The target was a UPF0033 domain-containing protein from Caldisphaera, and the sequence used may represent just one domain of it. The site was a mostly helical surface, with small contributions from loops and a strand, that mixed hydrophobic side chains with polar and charged ones.

Target sequence: MSAQQYDYRGKECPEGYVLVTRLLSKLNPGETIEVIMDSWRCATMIAYEFAKVASIEMKVDKLNQKDIKFVFKKKVQ

The binder was a nanobody (VHH) with this starting sequence: DVQLVESGGGLVQPGGSLRLSCAASGFTFSLRLMGWFRQAPGKEREFIGGITLSGSLAYYAVSVKGRFTISRDNSKNTLYLQMNSLRPEDTAVYYCAASKLFVLDREEDAAYWGQGTLVTVSS

Modelled complex:
């Protein structure tokens, strides 16, 4: 029901990118995770790199002036 | 058939520079993270750096950060490694690798490997 949430505030790229991609590589089809970040630069790079990856659904929300939440879901097919 | 073919290795003096290339075929190059590993004599193969699908971000092992630059040209299916300020401890066989999925910083993350190109840094 609830997606597992990962708090990666304080992580800059490239470390933040590697951490997120490690999580995404372990997703089972249909699974959803949430990732919290506060580096706008790193979040923008992650969003750019995954915008064209058909197997992953991605939603990006601003939680407040600093914090950004990704919702990632691995497609079933 | 998948192929990764490294080239550009050789003998170089300490402080010198060298540029390696990796020509890829047999898979969709732009959908794989690409990276470089190296194996010094008598040591385990180590990750030295990787690059994202588009080439917008590269990341490096601490031992080479600031000295090595990774780039890719998706129109030529080619990965590059620019090595500057070379040291004797950079002597190794350098391997090109392509990811299985979305990450590449360990040997187990790689689906495909090249045969390697030798770099020797010596006076």
């Amino acid at each position: 029901m609830s997606a597992q949430q990962y708090d990666y505030r304080g992580k800059e790229c490239p470390e933040g990118y590697v951490l997120v991609t490690r999580l995404l590589s372990k997703l089972n089809p249909g699974e959803t995770i949430e990732v919290i970040m506060d580096s706008w630069r790193c979040a923008t790079m992650i969003a750019y790199e995954f915008a064209k990856v058909a197997s992953i659904e991605m939603k990006v929300d601003k939680l407040n002036q600093k914090d950004i939440k990704f919702v990632f879901k691995k497609k079933v097919q | 058939d998948v192929q990764l073919v490294e080239s550009g290795g050789g003998l170089v003096q300490p402080g010198g520079s060298l540029r390696l290339s990796c020509a890829a075929s047999g898979f969709t190059f732009s959908l794989r993270l690409m990276g470089w590993f190296r194996q010094a004599p008598g040591k385990e193969r180590e990750f030295i750096g990787g690059i994202t699908l588009s080439g917008s971000l590269a990341y490096y092992a601490v031992s080479v950060k600031g000295r090595f630059t990774i780039s890719r040209d998706n129109s030529k299916n080619t990965l590059y490694l620019q090595m500057n300020s070379l040291r004797p401890e950079d002597t190794a066989v350098y391997y090109c690798a392509a990811s299985k999925l979305f990450v590449l910083d360990r040997e187990e993350d790689a689906a495909y490997w090249g045969q390697g190109t030798l770099v020797t840094v010596s006076s």

Residues are numbered sequentially along each chain, not by an antibody scheme. All structures and outcomes here were computed by a structure prediction model rather than measured, and real binding may differ. Each candidate was made from the best design so far, called the reference, and compared with it. The starting design, which the model could not place confidently on the target, was the first reference.

The first candidate changed binder threonine 52 to serine in CDR2. Without a reliable starting pose, Thr52 had no contacts that could be assigned. The candidate came out far ahead in the prediction and became the reference. The nanobody now had a defined pose, with Ser52 lying against target Tyr17 and Glu49 and hydrogen bonding to the glutamate. Serine keeps threonine's hydroxyl but lacks its methyl group, which suggests that the hydroxyl was useful and the space around it tight.

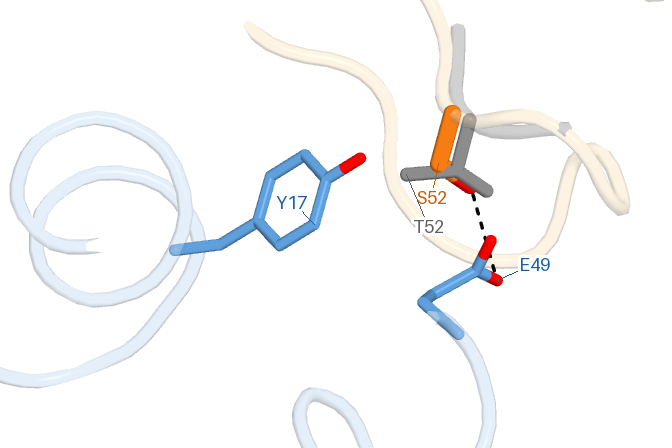
Binder threonine 52 to serine beside target Tyr17 and Glu49, with the old side chain in gray, the new one in orange and target residues in blue. The close-ups each come from a single predicted structure, whose polar contacts are dashed; the text goes by what most predictions agree on, which may be fewer bonds.

Binder serine 56, a CDR2 residue that also hydrogen bonded to target Glu49, was mutated to aspartate. The result was about level, and the reference stood. Asp56 only grazed target Met45 and Tyr48, while binder Ser52 lost its hydrogen bond and packing with Glu49 and binder Leu53 came to rest against that glutamate. The loop seemed to adjust to the added acid, with the new contact perhaps offsetting the losses.

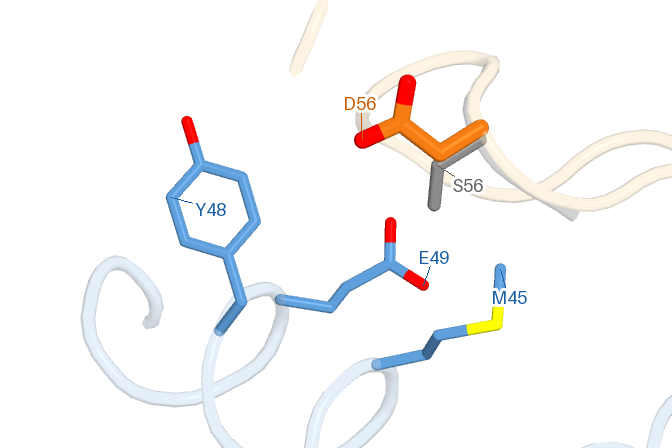
Binder serine 56 to aspartate, with target Met45, Tyr48 and Glu49.

Next came binder leucine 57 to phenylalanine, where the CDR2 leucine had nestled against target Cys13, Tyr17 and Met45. By the score, this candidate was far inferior. It had no dependable pose, so its contacts could not be read. Both side chains are hydrophobic, making the bulk and rigid shape of the ring the likely problem.

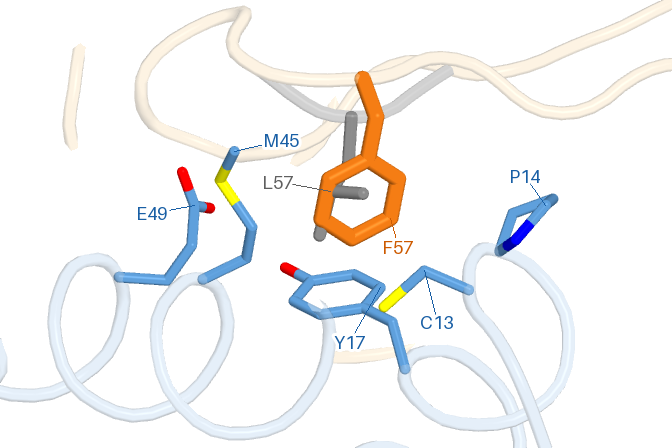
Binder leucine 57 to phenylalanine, with target Cys13, Pro14, Tyr17, Met45 and Glu49.

In CDR3, binder phenylalanine 102 was mutated to arginine. Its ring had sat among target Leu24, Phe50, Val53 and Ile56, and its backbone had hydrogen bonded to target Ser25. The prediction put the candidate far behind, and the model could no longer settle on a pose. Burying a charged group in so nonpolar a pocket would probably be costly.

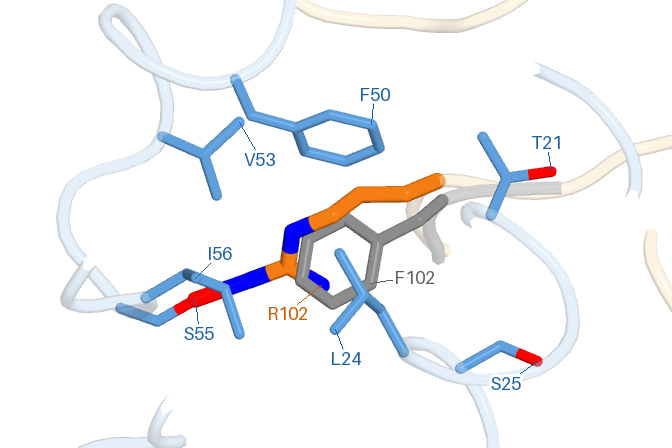
Binder phenylalanine 102 to arginine, with target Thr21, Leu24, Ser25, Phe50, Val53, Ser55 and Ile56.

Binder phenylalanine 102 to lysine replaced the same ring in the same hydrophobic pocket. This candidate was plainly inferior to the reference by the score, and its placement was also uncertain. Lysine has a hydrocarbon stem, but it ends in a charge and presumably could not replace the broad nonpolar face of the ring.

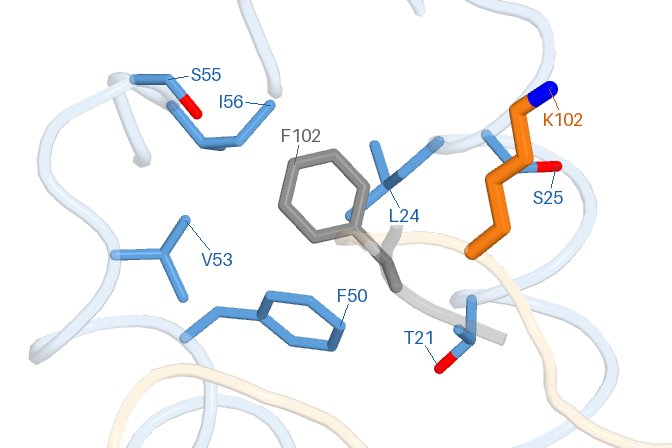
Binder phenylalanine 102 to lysine, with target Thr21, Leu24, Ser25, Phe50, Val53, Ser55 and Ile56.

The neighbouring binder valine 103, which touched target Thr21 and Arg22, was mutated to isoleucine. The prediction hardly distinguished the two designs, so valine stayed. Ile103 kept those contacts, reached target Val18 and made a backbone hydrogen bond to target Ser25. Meanwhile, target Arg22 lost its salt bridge with binder Asp109 and its close, like-charged contact with binder Arg106. Gains and losses along CDR3 may have cancelled.

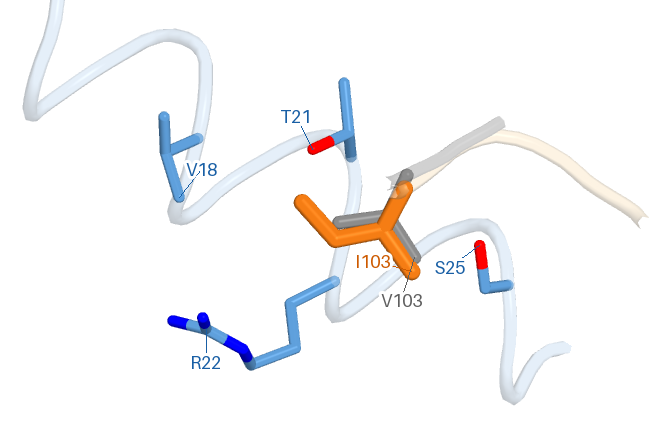
Binder valine 103 to isoleucine, with target Val18, Thr21, Arg22 and Ser25.

Another candidate took binder serine 52 to methionine, replacing the residue that touched target Tyr17 and hydrogen bonded to target Glu49. It fell far behind in the prediction and gave no trustworthy pose. Methionine is longer and has no hydroxyl, so it probably crowded the site while giving up the hydrogen bond.

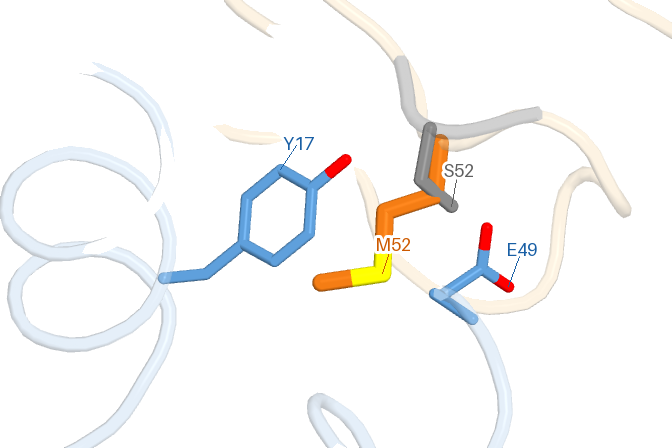
Binder serine 52 to methionine, with target Tyr17 and Glu49.

Binder leucine 57 to methionine altered the side chain facing target Cys13, Tyr17 and Met45. The candidate was on a par with the reference and was not carried forward. Met57 retained leucine's partners and added target Pro14 and Glu49. A flexible hydrophobic chain apparently fitted this patch, although the wider contact brought no predicted advantage.

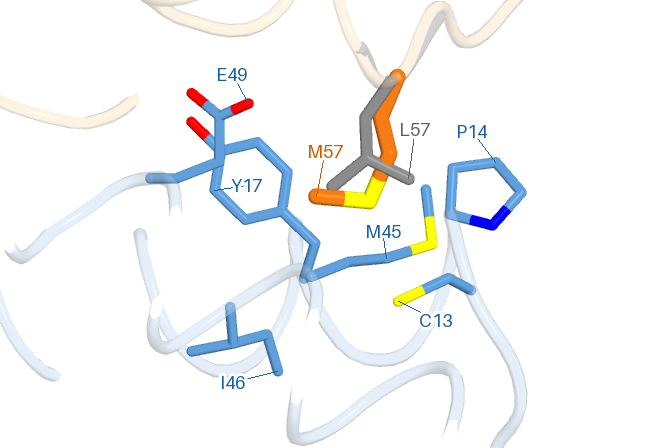
Binder leucine 57 to methionine, with target Cys13, Pro14, Tyr17, Met45, Ile46 and Glu49.

Binder tyrosine 59, whose CDR2 side chain rested on target Pro14 and Val18, was mutated to glutamate. The score placed this candidate far behind, and no reliable complex emerged. The likely reason was that an aromatic cover for two nonpolar residues had been exchanged for a charge that prefers water.

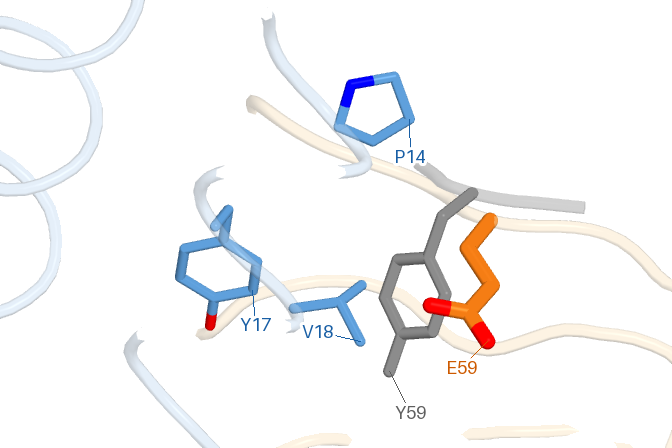
Binder tyrosine 59 to glutamate, with target Pro14, Tyr17 and Val18.

Binder serine 56 to glycine revisited one of the residues hydrogen bonded to target Glu49. The comparison was essentially a tie, and serine was retained. Gly56 made only a glancing contact with Glu49. As with aspartate, the serine's hydrogen bond appeared dispensable, perhaps because other CDR2 residues also engaged that glutamate.

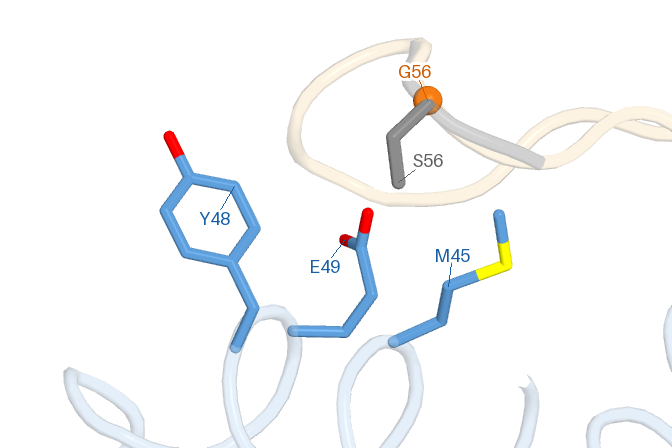
Binder serine 56 to glycine, with target Met45, Tyr48 and Glu49.

The following candidate changed binder leucine 57 to glycine, at the patch formed by target Cys13, Tyr17 and Met45. It proved greatly inferior by the score, and the model lost confidence in the pose. Removing the side chain probably left the hydrophobic patch uncovered and may also have loosened the loop.

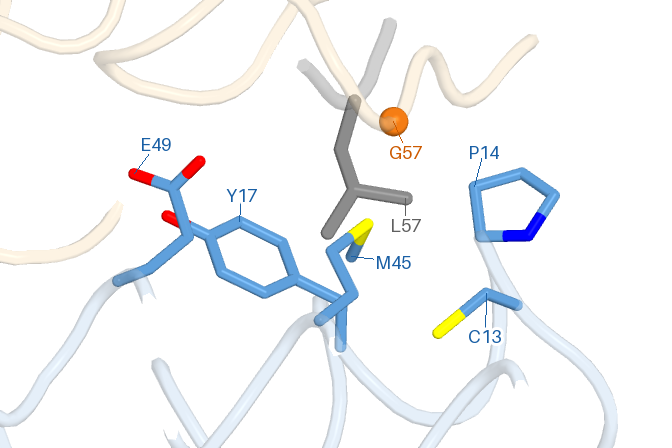
Binder leucine 57 to glycine, with target Cys13, Pro14, Tyr17, Met45 and Glu49.

Binder serine 54, in CDR2, was mutated to proline. The serine had hydrogen bonded to target Glu49 through both its backbone and its side chain. This candidate came out far behind in the prediction, without a credible placement. Proline has neither a hydroxyl nor a backbone NH to donate, and it restricts loop shape, so lost hydrogen bonds or a distorted loop could be responsible.

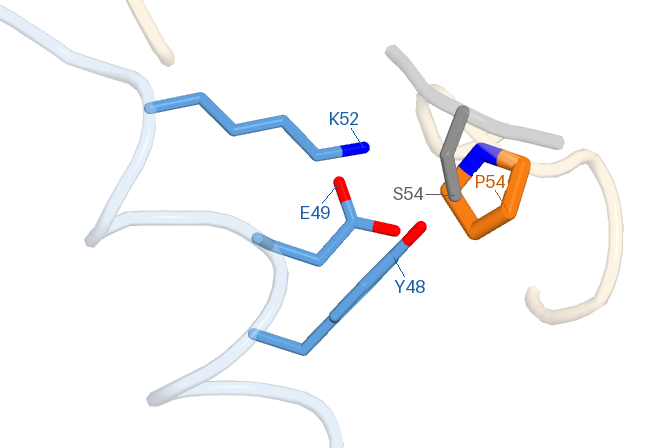
Binder serine 54 to proline, with target Tyr48, Glu49 and Lys52.

In CDR3, binder aspartate 109 to glutamate lengthened an acid that formed a salt bridge with target Arg22. The prediction was virtually unchanged, and aspartate remained. Glu109 preserved the salt bridge, although binder Arg106 no longer leaned on Arg22. The flexible target arginine could seemingly pair with an acid of either length.

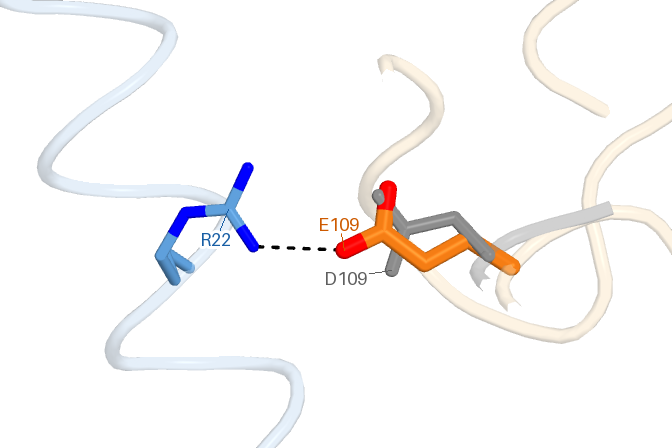
Binder aspartate 109 to glutamate, with target Arg22.

Binder serine 52 was then mutated to aspartate, at its contact with target Tyr17 and Glu49. By the score the candidate was much inferior, and it lacked a secure pose of its own. In the reference arrangement, aspartate would put a negative charge beside Glu49 in place of a hydrogen bond donor, making repulsion a plausible cause.

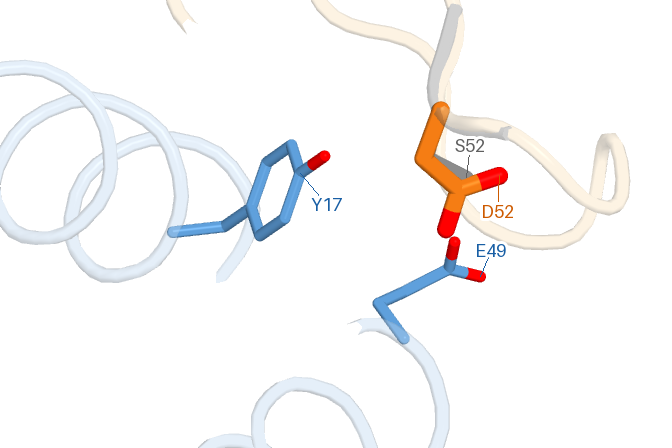
Binder serine 52 to aspartate, laid onto the earlier design's pose, with target Tyr17 and Glu49.

Binder serine 52 to glutamine exchanged the hydroxyl next to target Tyr17 and Glu49 for a neutral amide. The candidate trailed far behind in the prediction, and its position on the target was unresolved. Glutamine can donate hydrogen bonds, so polarity alone seemed insufficient. Together with threonine, methionine and aspartate, it pointed to a space that suited only a very small side chain.

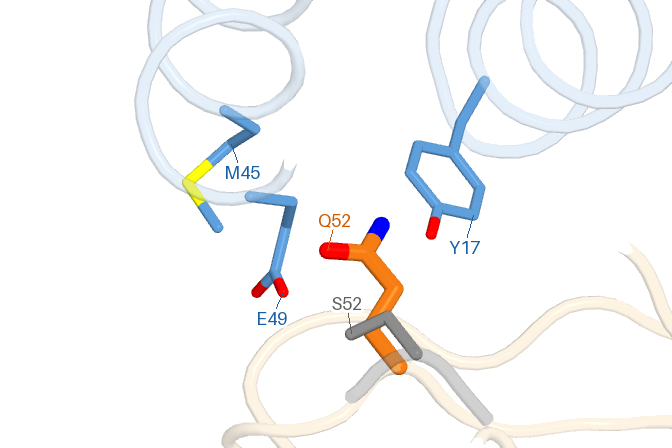
Binder serine 52 to glutamine, with target Tyr17, Met45 and Glu49.

Binder leucine 57 to isoleucine moved the branch point of the side chain touching target Cys13, Tyr17 and Met45. This candidate was clearly superior by the score and became the reference, carrying Ser52 with it. Ile57 kept Tyr17 and Met45 but traded Cys13 for target Pro14. Elsewhere, binder Val103 gained contact with target Ser25, and binder Arg106 stopped packing against target Arg22. Since the two isomers are alike in size and hydrophobicity, the advantage probably came from shape.

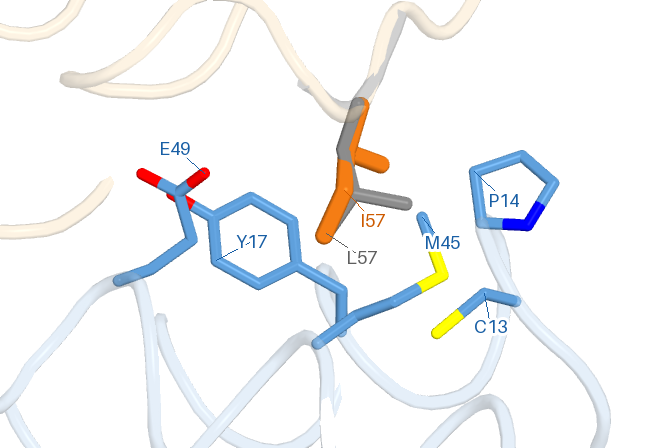
Binder leucine 57 to isoleucine, with target Cys13, Pro14, Tyr17, Met45 and Glu49.

In CDR1, binder leucine 33, which lay against target Tyr17, was mutated to valine. The candidate came out far ahead in the prediction and took over as the reference. Val33 scarcely reached Tyr17, but binder Tyr59 now packed against that ring. Binder Arg106 regained its packing with target Arg22, and binder Val103 lost its packing with target Ser25. The shorter side chain may have let CDR2 settle around Tyr17, though the contacts alone did not explain so large a gain.

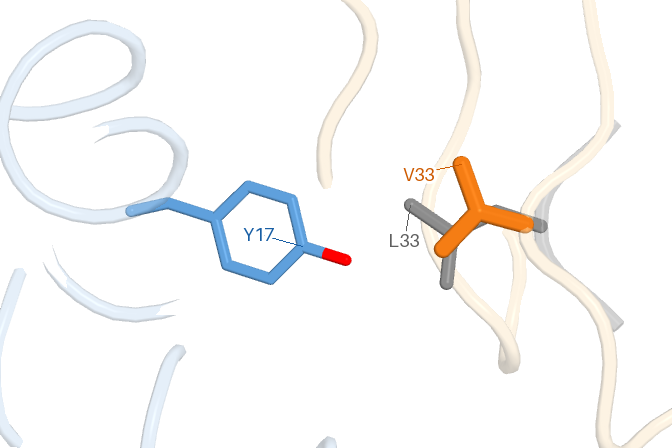
Binder leucine 33 to valine, with target Tyr17.

That candidate was the best overall, combining threonine 52 to serine, leucine 57 to isoleucine and leucine 33 to valine. It was far superior to the starting design by the score and had a confidently predicted interface.

Final sequence: DVQLVESGGGLVQPGGSLRLSCAASGFTFSLRVMGWFRQAPGKEREFIGGISLSGSIAYYAVSVKGRFTISRDNSKNTLYLQMNSLRPEDTAVYYCAASKLFVLDREEDAAYWGQGTLVTVSS

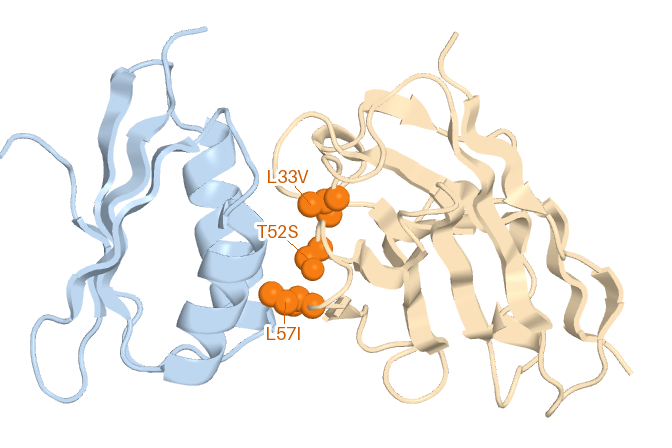
The whole final complex, with the target in pale blue, the binder in pale orange and the side chains that differ from the start as orange spheres.

The predictions favored a binder whose CDR2 fitted closely around target Tyr17 and Glu49. Binder Ser52, Ser54 and Ser56, together with the backbone of Leu53, supplied hydrogen bonds to Glu49. Serine was strongly preferred over every larger residue tried at position 52 and over proline at 54, whereas position 56 tolerated glycine or aspartate. Position 57 called for a medium-sized hydrophobic side chain, with isoleucine ahead of leucine and methionine, and both phenylalanine and glycine strongly disfavored. Tyrosine suited position 59 far better than glutamate, and at position 33 the shorter valine was preferred to leucine.

In CDR3, the predictions favored keeping binder Phe102 in the pocket formed by target Leu24, Phe50, Val53 and Ile56, with valine or isoleucine at 103 and either acid at 109 facing target Arg22. Binder Leu101 against target Ser25 and a salt bridge from binder Asp105 to Arg22 also featured in the final model, as did binder Arg106 near that same arginine, but none of these was tested by mutation. For predicted binding, the main things to avoid were charges on the target's hydrophobic patches, extra bulk near its Tyr17, loss of the side chain at binder position 57 and proline at binder position 54.